Researcher: The target is a DUF1844 domain-containing protein from unclassified Candidatus Omnitrophota.

Target sequence: MFISSLSMQAMIAMGKLQNPVTNKTEKNMGQAKYLIDTLGILKEKTKGNLDKDEESILEDSLFNLRMAYVEEKEK

Starting nanobody, numbered sequentially: QVQLVESGGGLVQAGGSLRLSCAASGFTISRRFPYWYRQAPGKEREWVAAILSSGGSTEYADSVKGRFTISRDNAKNTVYLQMNSLKPEDTAVYYCYVPGLKGYWGQGTQVTVSA

A model of the two together, with the target as the first chain:
């Protein structure tokens, strides 16, 4: 799914997952923030047009990614 | 008190299967992004599997794709890792992890795969 792909890319960018091409963890917090902000924009642009399950998936993705972002940034 | 407890590890022959459990307490797993990691002796901890949405979207490291399945049972507040077609290379201590809980890691469960 598109949302899960962005979530994975954000986690890779935060160094939480190894990069599947290099098999190494690399950190780019600017890219992580960009990807998370992109999901935030998607939430705003789709407001009122998602069913219950779609809305929950997007909300939970943003919550978990923002929590991971704050945790990693404060290290 | 927040806690993650892994279990289900053991000794198994190559080609065999094991199912690991990660019982969560002190918080609700149902809308979180749980991960499994593993660490072999002398190696860095590596990511194995994750659930990346409340709808159950899953991702796997290339080395385990098609063999391992992550899942959860929200009623039991538990995350599972089903490991099939096990190889000696899968020998490691397996950990479950949830981001945002101040880097909370369980104590791990040992999986040993004999040739």
């Amino acid at each position: 799914m598109f949302i899960s792909s962005l979530s994975m890319q954000a986690m890779i960018a935060m160094g939480k997952l190894q990069n599947p091409v290099t098999n190494k963890t690399e950190k780019n917090m600017g890219q992580a923030k960009y990807l998370i902000d992109t999901l935030g924009i998607l939430k705003e642009k789709t407001k009122g047009n998602l069913d219950k399950d779609e809305e929950s998936i997007l909300e939970d993705s943003l919550f978990n990614l923002r929590m991971a972002y704050v945790e990693e940034k404060e290290k | 008190q927040v806690q993650l407890v892994e279990s289900g590890g053991g000794l198994v022959q190559a080609g065999g299967s094991l199912r690991l459990s990660c019982a969560a307490s002190g918080f609700t797993i149902s809308r979180r992004f749980p991960y499994w990691y593993r660490q072999a002796p002398g190696k860095e901890r590596e990511w194995v599997a994750a659930i990346l949405s409340s709808g159950g979207s899953t991702e796997y490291a290339d080395s385990v794709k098609g063999r391992f399945t992550i899942s959860r049972d929200n009623a039991k507040n538990t995350v599972y890792l089903q490991m099939n077609s096990l190889k000696p290379e899968d020998t490691a201590v397996y950990y479950c992890y949830v981001p945002g809980l101040k880097g909370y890691w369980g104590q791990g469960t040992q999986v040993t795969v004999s040739a």

Modeller: Every structure and effect on binding here comes from computation, not experiment.

Researcher: The binder's Tyr97, in CDR3, hydrogen-bonds to target Glu71, which Lys102 grazes. Is the p.Tyr97His, p.Lys102His variant predicted to bind less well than the starting design?

Modeller: Yes, less well. No reliable pose emerges. Histidine may be too short to replace the tyrosine's bond, but the edits are not separated.

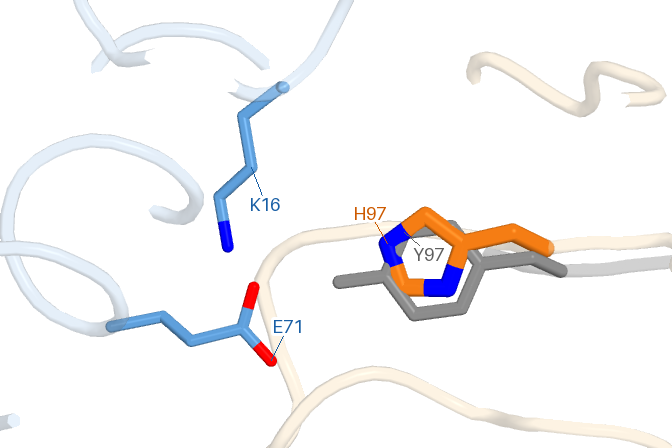
p.Tyr97His near target Lys16 and Glu71, with the old side chain gray, the new one orange and target residues blue. Each close-up shows one of several predicted models, with close polar atoms joined by dashes; some don't hold up in repeat predictions, and the text doesn't count them.

Researcher: Tyr35 in CDR1 rests on target Met11 and Leu17. Should p.Tyr35Ile bind worse than the incumbent?

Modeller: No, it is expected to bind better, and becomes the incumbent. Ile35 keeps Leu17, while binder Phe33 leaves Asp60 and joins Pro99 on Met11. Leu101's backbone also bonds to target Glu71. The smaller side chain may let its neighbours settle closer.

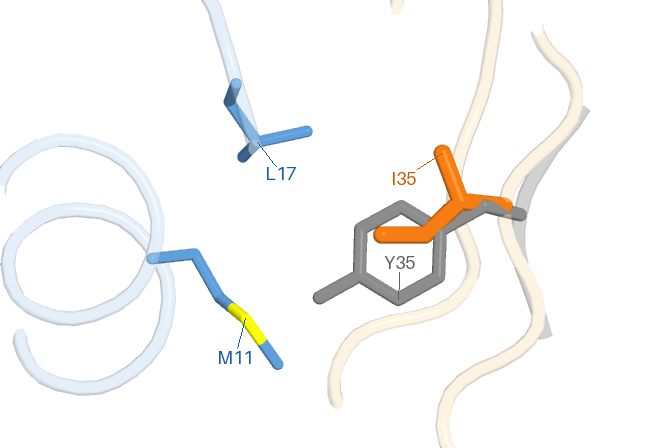
p.Tyr35Ile beside target Met11 and Leu17.

Researcher: Tyr97 bonds to target Glu71, and Pro99 lies against Met11 and Ala68. Would p.Tyr97Met with p.Pro99Ala tighten or loosen the modelled grip?

Modeller: Loosen it. Met97, lacking a hydroxyl, finds no stable partner, and Ala99 keeps only Met11. The newly gained Phe33 and Leu101 contacts also go, so the cost is probably spread out.

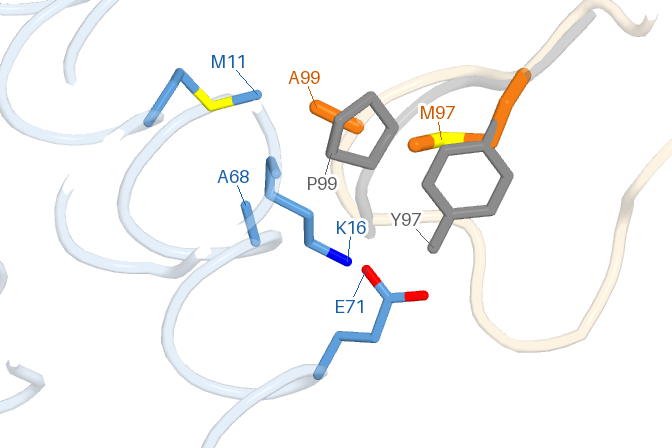
p.Pro99Ala and p.Tyr97Met with target Met11, Lys16, Ala68 and Glu71.

Researcher: Phe33 touches target Met11, Ser61 and Asn64, and Leu101's backbone bonds to Glu71. Is p.Phe33Trp with p.Leu101Pro predicted to be the better binder?

Modeller: Yes, predicted better, and both carry forward. Trp33's larger ring adds target Ser7 and Leu65, Pro101 trades the Glu71 bond for packing on Met67, and Tyr97 gains a bond to Lys16. The broader packing apparently outweighs lost contacts at binder Arg32, Ile35 and Trp47.

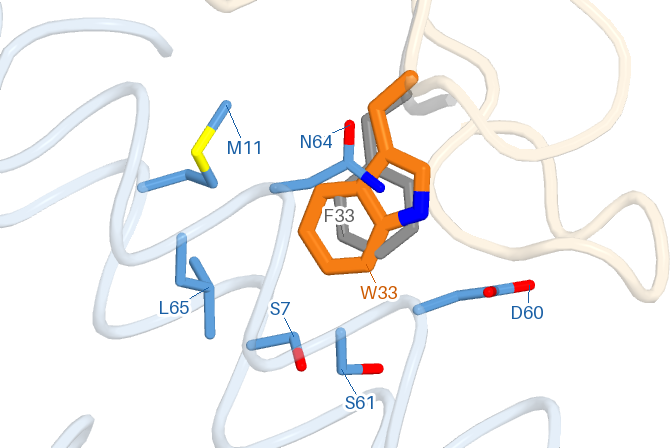
p.Phe33Trp among target Ser7, Met11, Asp60, Ser61, Asn64 and Leu65.

Researcher: Arg31 in CDR1 forms a salt bridge with target Asp60 and bonds to Ser56 and Asn64. Ser54 in CDR2 also bonds to Asp60. Which is predicted to bind more tightly, p.Arg31Tyr with p.Ser54Ile or the incumbent?

Modeller: The incumbent. Tyr31 still touches Asp60 and Asn64, and Ile54 reaches target Ile3, Ser4 and Ile57. That packing seems not to repay stripping Asp60 of both polar partners.

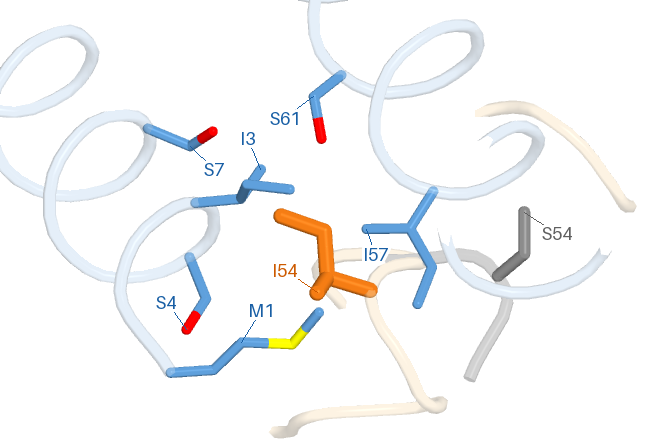
p.Ser54Ile near target Ile3, Ser4 and Ile57, with the old binder laid onto the new pose.

Researcher: Arg31 pairs with target Asp60, while Gly103 just brushes Glu71. Is p.Arg31Ile with p.Gly103Thr expected to bind less well?

Modeller: Yes, far less well. Ile31 retains only the backbone bond to Asn64, and Thr103 makes no lasting contact. The lost charge pair is a likely cause, though replacing the flexible glycine may contribute.

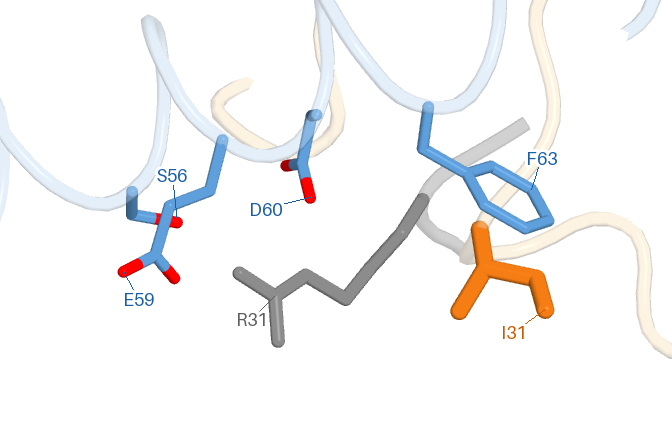
p.Arg31Ile near target Ser56, Glu59, Asp60 and Phe63.

Researcher: Pro101 sits on target Met67. Should p.Pro101Ala bind worse than the incumbent?

Modeller: Yes, far worse in the prediction. The backbones of binder residues 100 to 102 now bond to Glu71 and Arg32 picks up Met67, but Tyr97 loses its Lys16 bond. Proline's rigid ring may hold CDR3 in a shape that extra hydrogen bonds cannot replace.

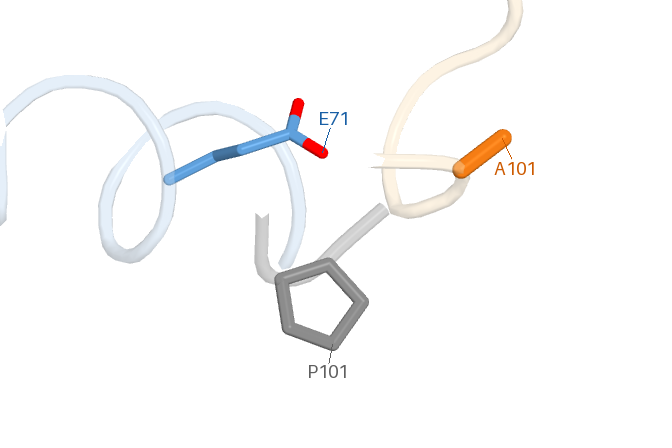
p.Pro101Ala near target Glu71, with the old binder laid onto the new pose.

Researcher: Tyr97 bridges target Lys16 and Glu71, and Pro101 covers Met67. Would p.Tyr97Lys with p.Pro101Ile tighten or loosen the predicted grip?

Modeller: Loosen it. Lys97 holds neither partner, perhaps because Lys16 repels it, and Ile101 only skims Glu71. Trp33 also loses its backbone bond to Asn64, and gains at binder Arg32, Trp47 and Pro99 do not seem to compensate.

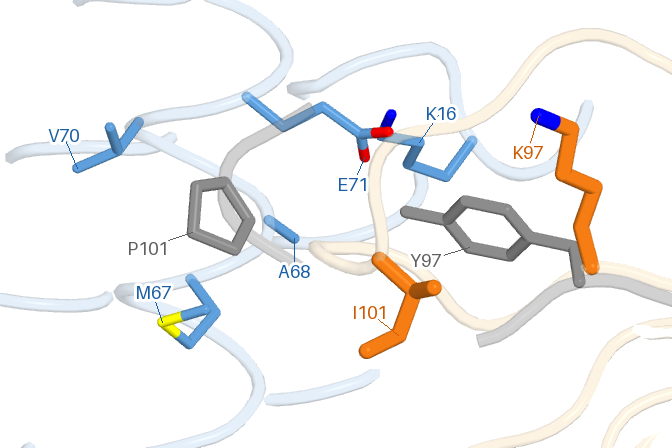
p.Tyr97Lys and p.Pro101Ile with target Lys16, Met67, Ala68, Val70 and Glu71.

Researcher: Lys102 hardly meets target Glu71. Is p.Lys102Pro predicted to be the better binder?

Modeller: No, predicted far worse, with no dependable pose. So faint a contact cannot explain that. A second consecutive proline may distort CDR3, or the positive charge may matter.

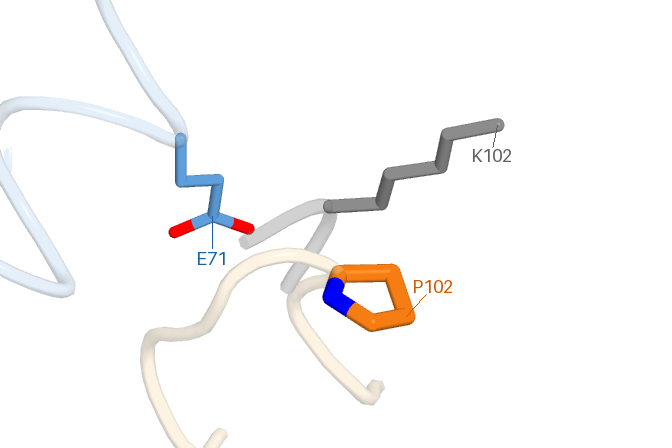
p.Lys102Pro near target Glu71.

Researcher: The binder's Glu59, in CDR2, leans on target Met8, and Gly103 grazes Glu71. Which should bind more tightly, p.Glu59Ser with p.Gly103Phe or the incumbent?

Modeller: The incumbent, by a wide predicted margin. The variant's placement is uncertain. Serine may be too short for Met8, or phenylalanine may crowd the loop.

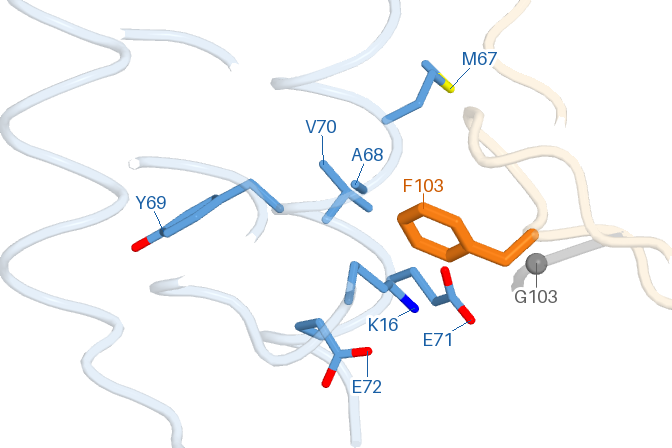
p.Gly103Phe near target Lys16 and Met67 to Glu72, with the variant laid onto the earlier design's pose.

Researcher: Binder Glu59 and Pro101 touch target Met8 and Met67, respectively. Is p.Glu59Trp with p.Pro101Tyr predicted to bind less well?

Modeller: Yes, far less well. Trp59 touches target Ser4 and Met8, and Tyr101 reaches Val70, Glu74 and Met67's backbone, while Tyr97 stops packing on Glu71. The new contacts do not explain the drop, but losing the proline might.

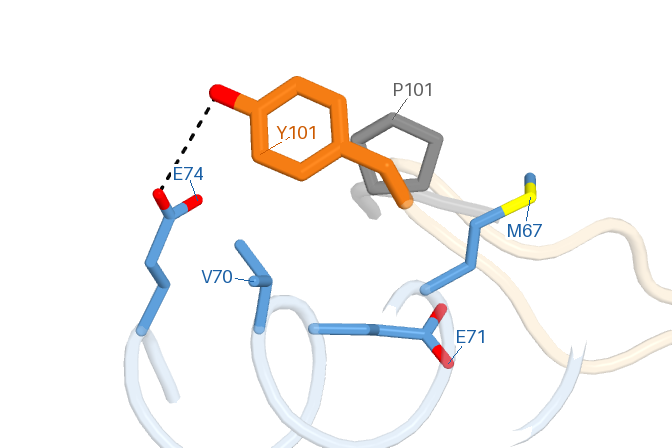
p.Pro101Tyr with target Met67, Val70, Glu71 and Glu74.

Researcher: Arg32 lies on target Phe63, and Trp33 spans Ser7, Met11, Ser61, Asn64 and Leu65. Should p.Arg32Pro with p.Trp33Thr bind worse?

Modeller: Yes, it is expected to be far worse, and no convincing complex forms. Threonine probably cannot fill the ring's space, and proline may bend CDR1.

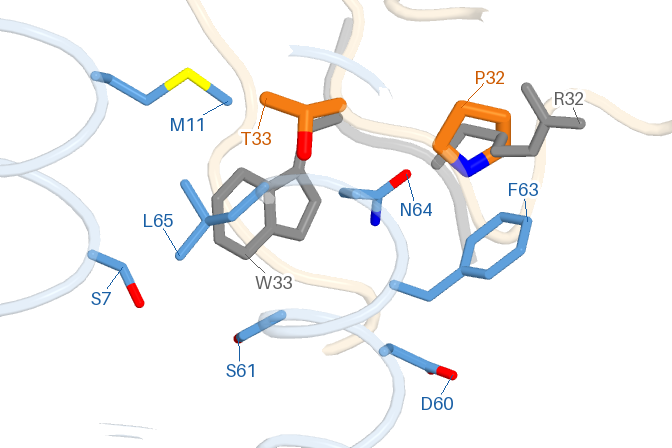
p.Trp33Thr and p.Arg32Pro with target Ser7, Met11, Asp60, Ser61, Phe63, Asn64 and Leu65.

Researcher: Binder Glu59 touches target Met8, and Lys102 brushes Glu71. Would p.Glu59Leu with p.Lys102Pro tighten or loosen the modelled grip?

Modeller: Loosen it greatly, leaving the pose unresolved. p.Lys102Pro did that alone, so this says little about leucine.

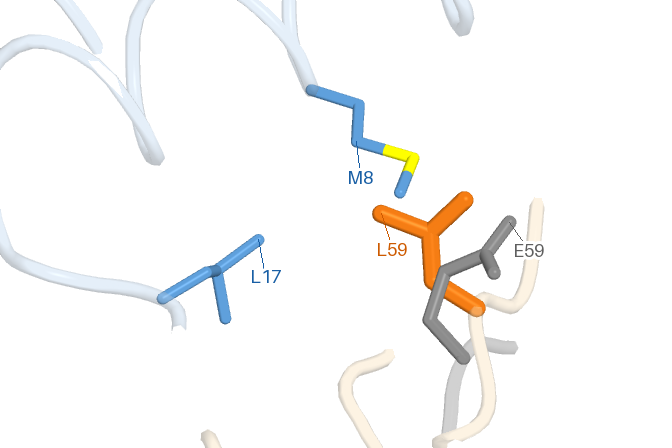
p.Glu59Leu near target Met8 and Leu17.

Researcher: Tyr97 packs against and bonds to both target Lys16 and Glu71. Is p.Tyr97Met alone predicted to be the better binder?

Modeller: No, predicted far worse, without a trustworthy pose. This isolates the tyrosine. Methionine offers neither its flat ring nor its hydroxyl, which can both donate and accept hydrogen bonds between opposite charges.

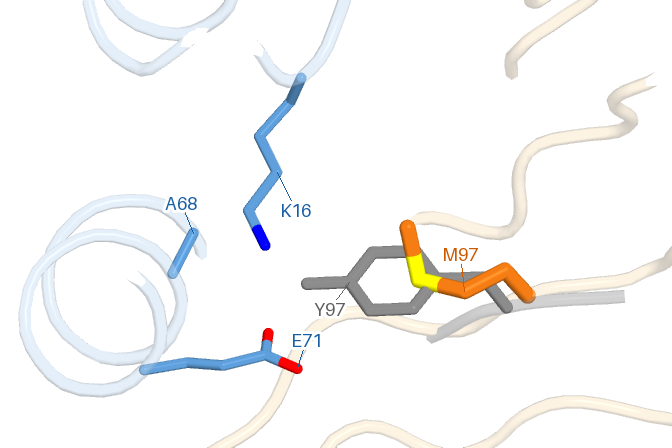
p.Tyr97Met with target Lys16, Ala68 and Glu71.

Researcher: Ile35 now only skims target Met11, Lys16 and Leu17, and Gly55 in CDR2 has no regular partner. Which is predicted to bind more tightly, p.Ile35Leu with p.Gly55Phe or the incumbent?

Modeller: The variant, which becomes the incumbent. Leu35 settles on Met11, while Phe55 makes no consistent contact. Leucine's branching may fit the methionine better, although neither edit appears alone.

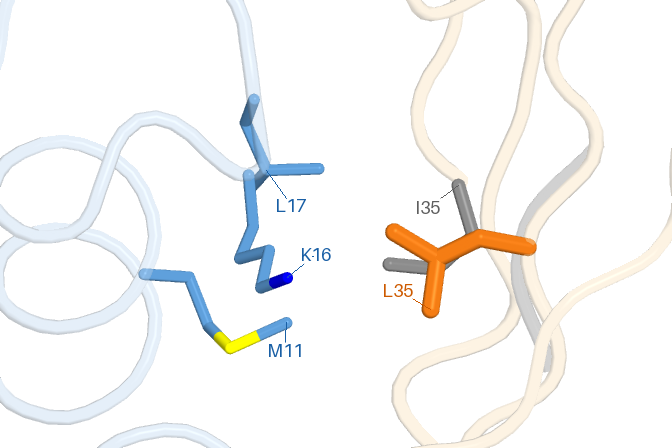
p.Ile35Leu beside target Met11, Lys16 and Leu17.

Researcher: Tyr97 links target Lys16 and Glu71, and Gly103 grazes the latter. Is p.Tyr97Asp with p.Gly103Tyr expected to bind less well?

Modeller: Yes, less well. Asp97 forms a salt bridge with Lys16 but sits near Glu71, which probably repels it. Tyr103 adds little. Among other shifts, Leu35 moves from Met11 to Lys16 and Arg31 loses its packing on Asp60.

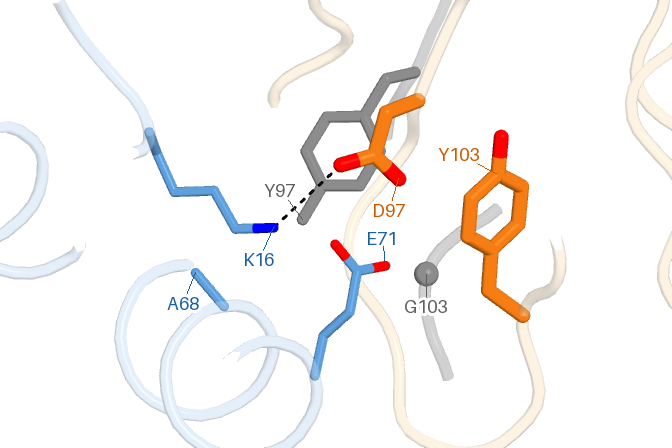
p.Tyr97Asp and p.Gly103Tyr with target Lys16, Ala68 and Glu71.

Researcher: Leu52 in CDR2 lightly touches target Met8 and Leu17, as Lys102 does Glu71. Should p.Leu52Phe with p.Lys102Arg bind worse?

Modeller: No, it is predicted to bind better, and both are kept. Phe52 packs against Met8, Met11 and Leu17, and binder Ser54 gains packing on Asp60 and Ser61. Arg102 remains peripheral. Filling the hydrophobic patch is the likelier reason, though the edits come together.

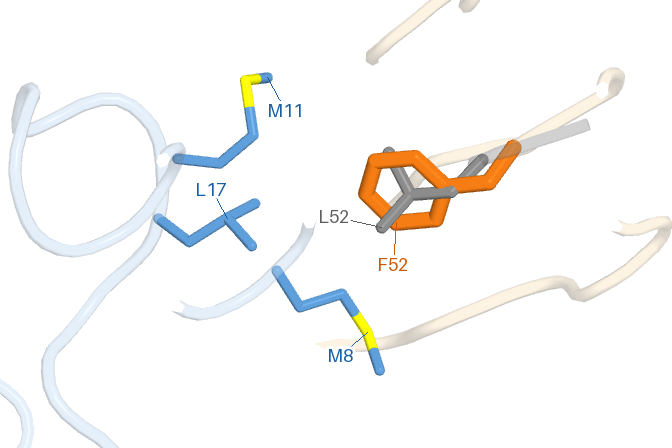
p.Leu52Phe against target Met8, Met11 and Leu17.

Researcher: Which design is best overall?

Modeller: That one, carrying p.Phe33Trp, p.Tyr35Leu, p.Leu52Phe, p.Gly55Phe, p.Leu101Pro and p.Lys102Arg. It has a confident modelled interface and is predicted to bind far better than the start.

Final sequence: QVQLVESGGGLVQAGGSLRLSCAASGFTISRRWPLWYRQAPGKEREWVAAIFSSFGSTEYADSVKGRFTISRDNAKNTVYLQMNSLKPEDTAVYYCYVPGPRGYWGQGTQVTVSA

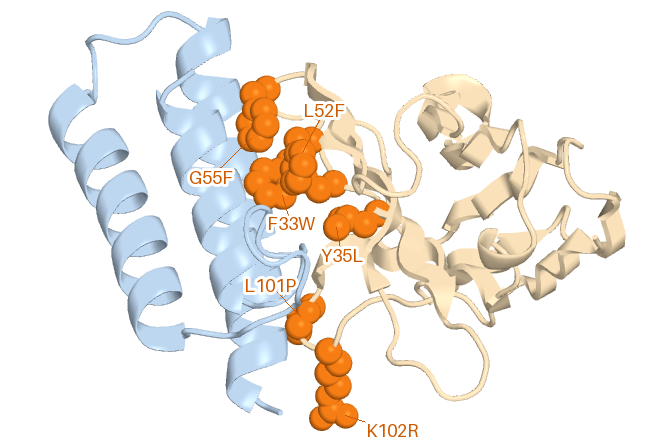
The whole final complex, with the target pale blue, the binder pale orange and side chains that differ from the start as orange spheres.

Researcher: What does this target want from a binder?

Modeller: The predictions favor hydrophobic cover for target Met8, Met11 and Leu17, with aromatic rings at binder positions 33 and 52 and a medium aliphatic side chain at 35. Phe55 ends up against target Ser4 and Ser7, and framework Tyr37 and Trp47 hold the loop from Lys16 to Gln18.

They also favor matched polar partners: Arg31 for target Asp60, Ser54 beside Asp60 and Ser61, and Tyr97 between Lys16 and Glu71, where neither a charged nor a purely greasy replacement fares well. In CDR3, they favor Pro101 on target Met67 and disfavor proline at 102. Keeping binder Glu59 and Gly103 looks prudent, though they change only in pairs of edits. Above all, avoid trading Tyr97 or Pro101 for new contacts, since these do not ensure stronger predicted binding.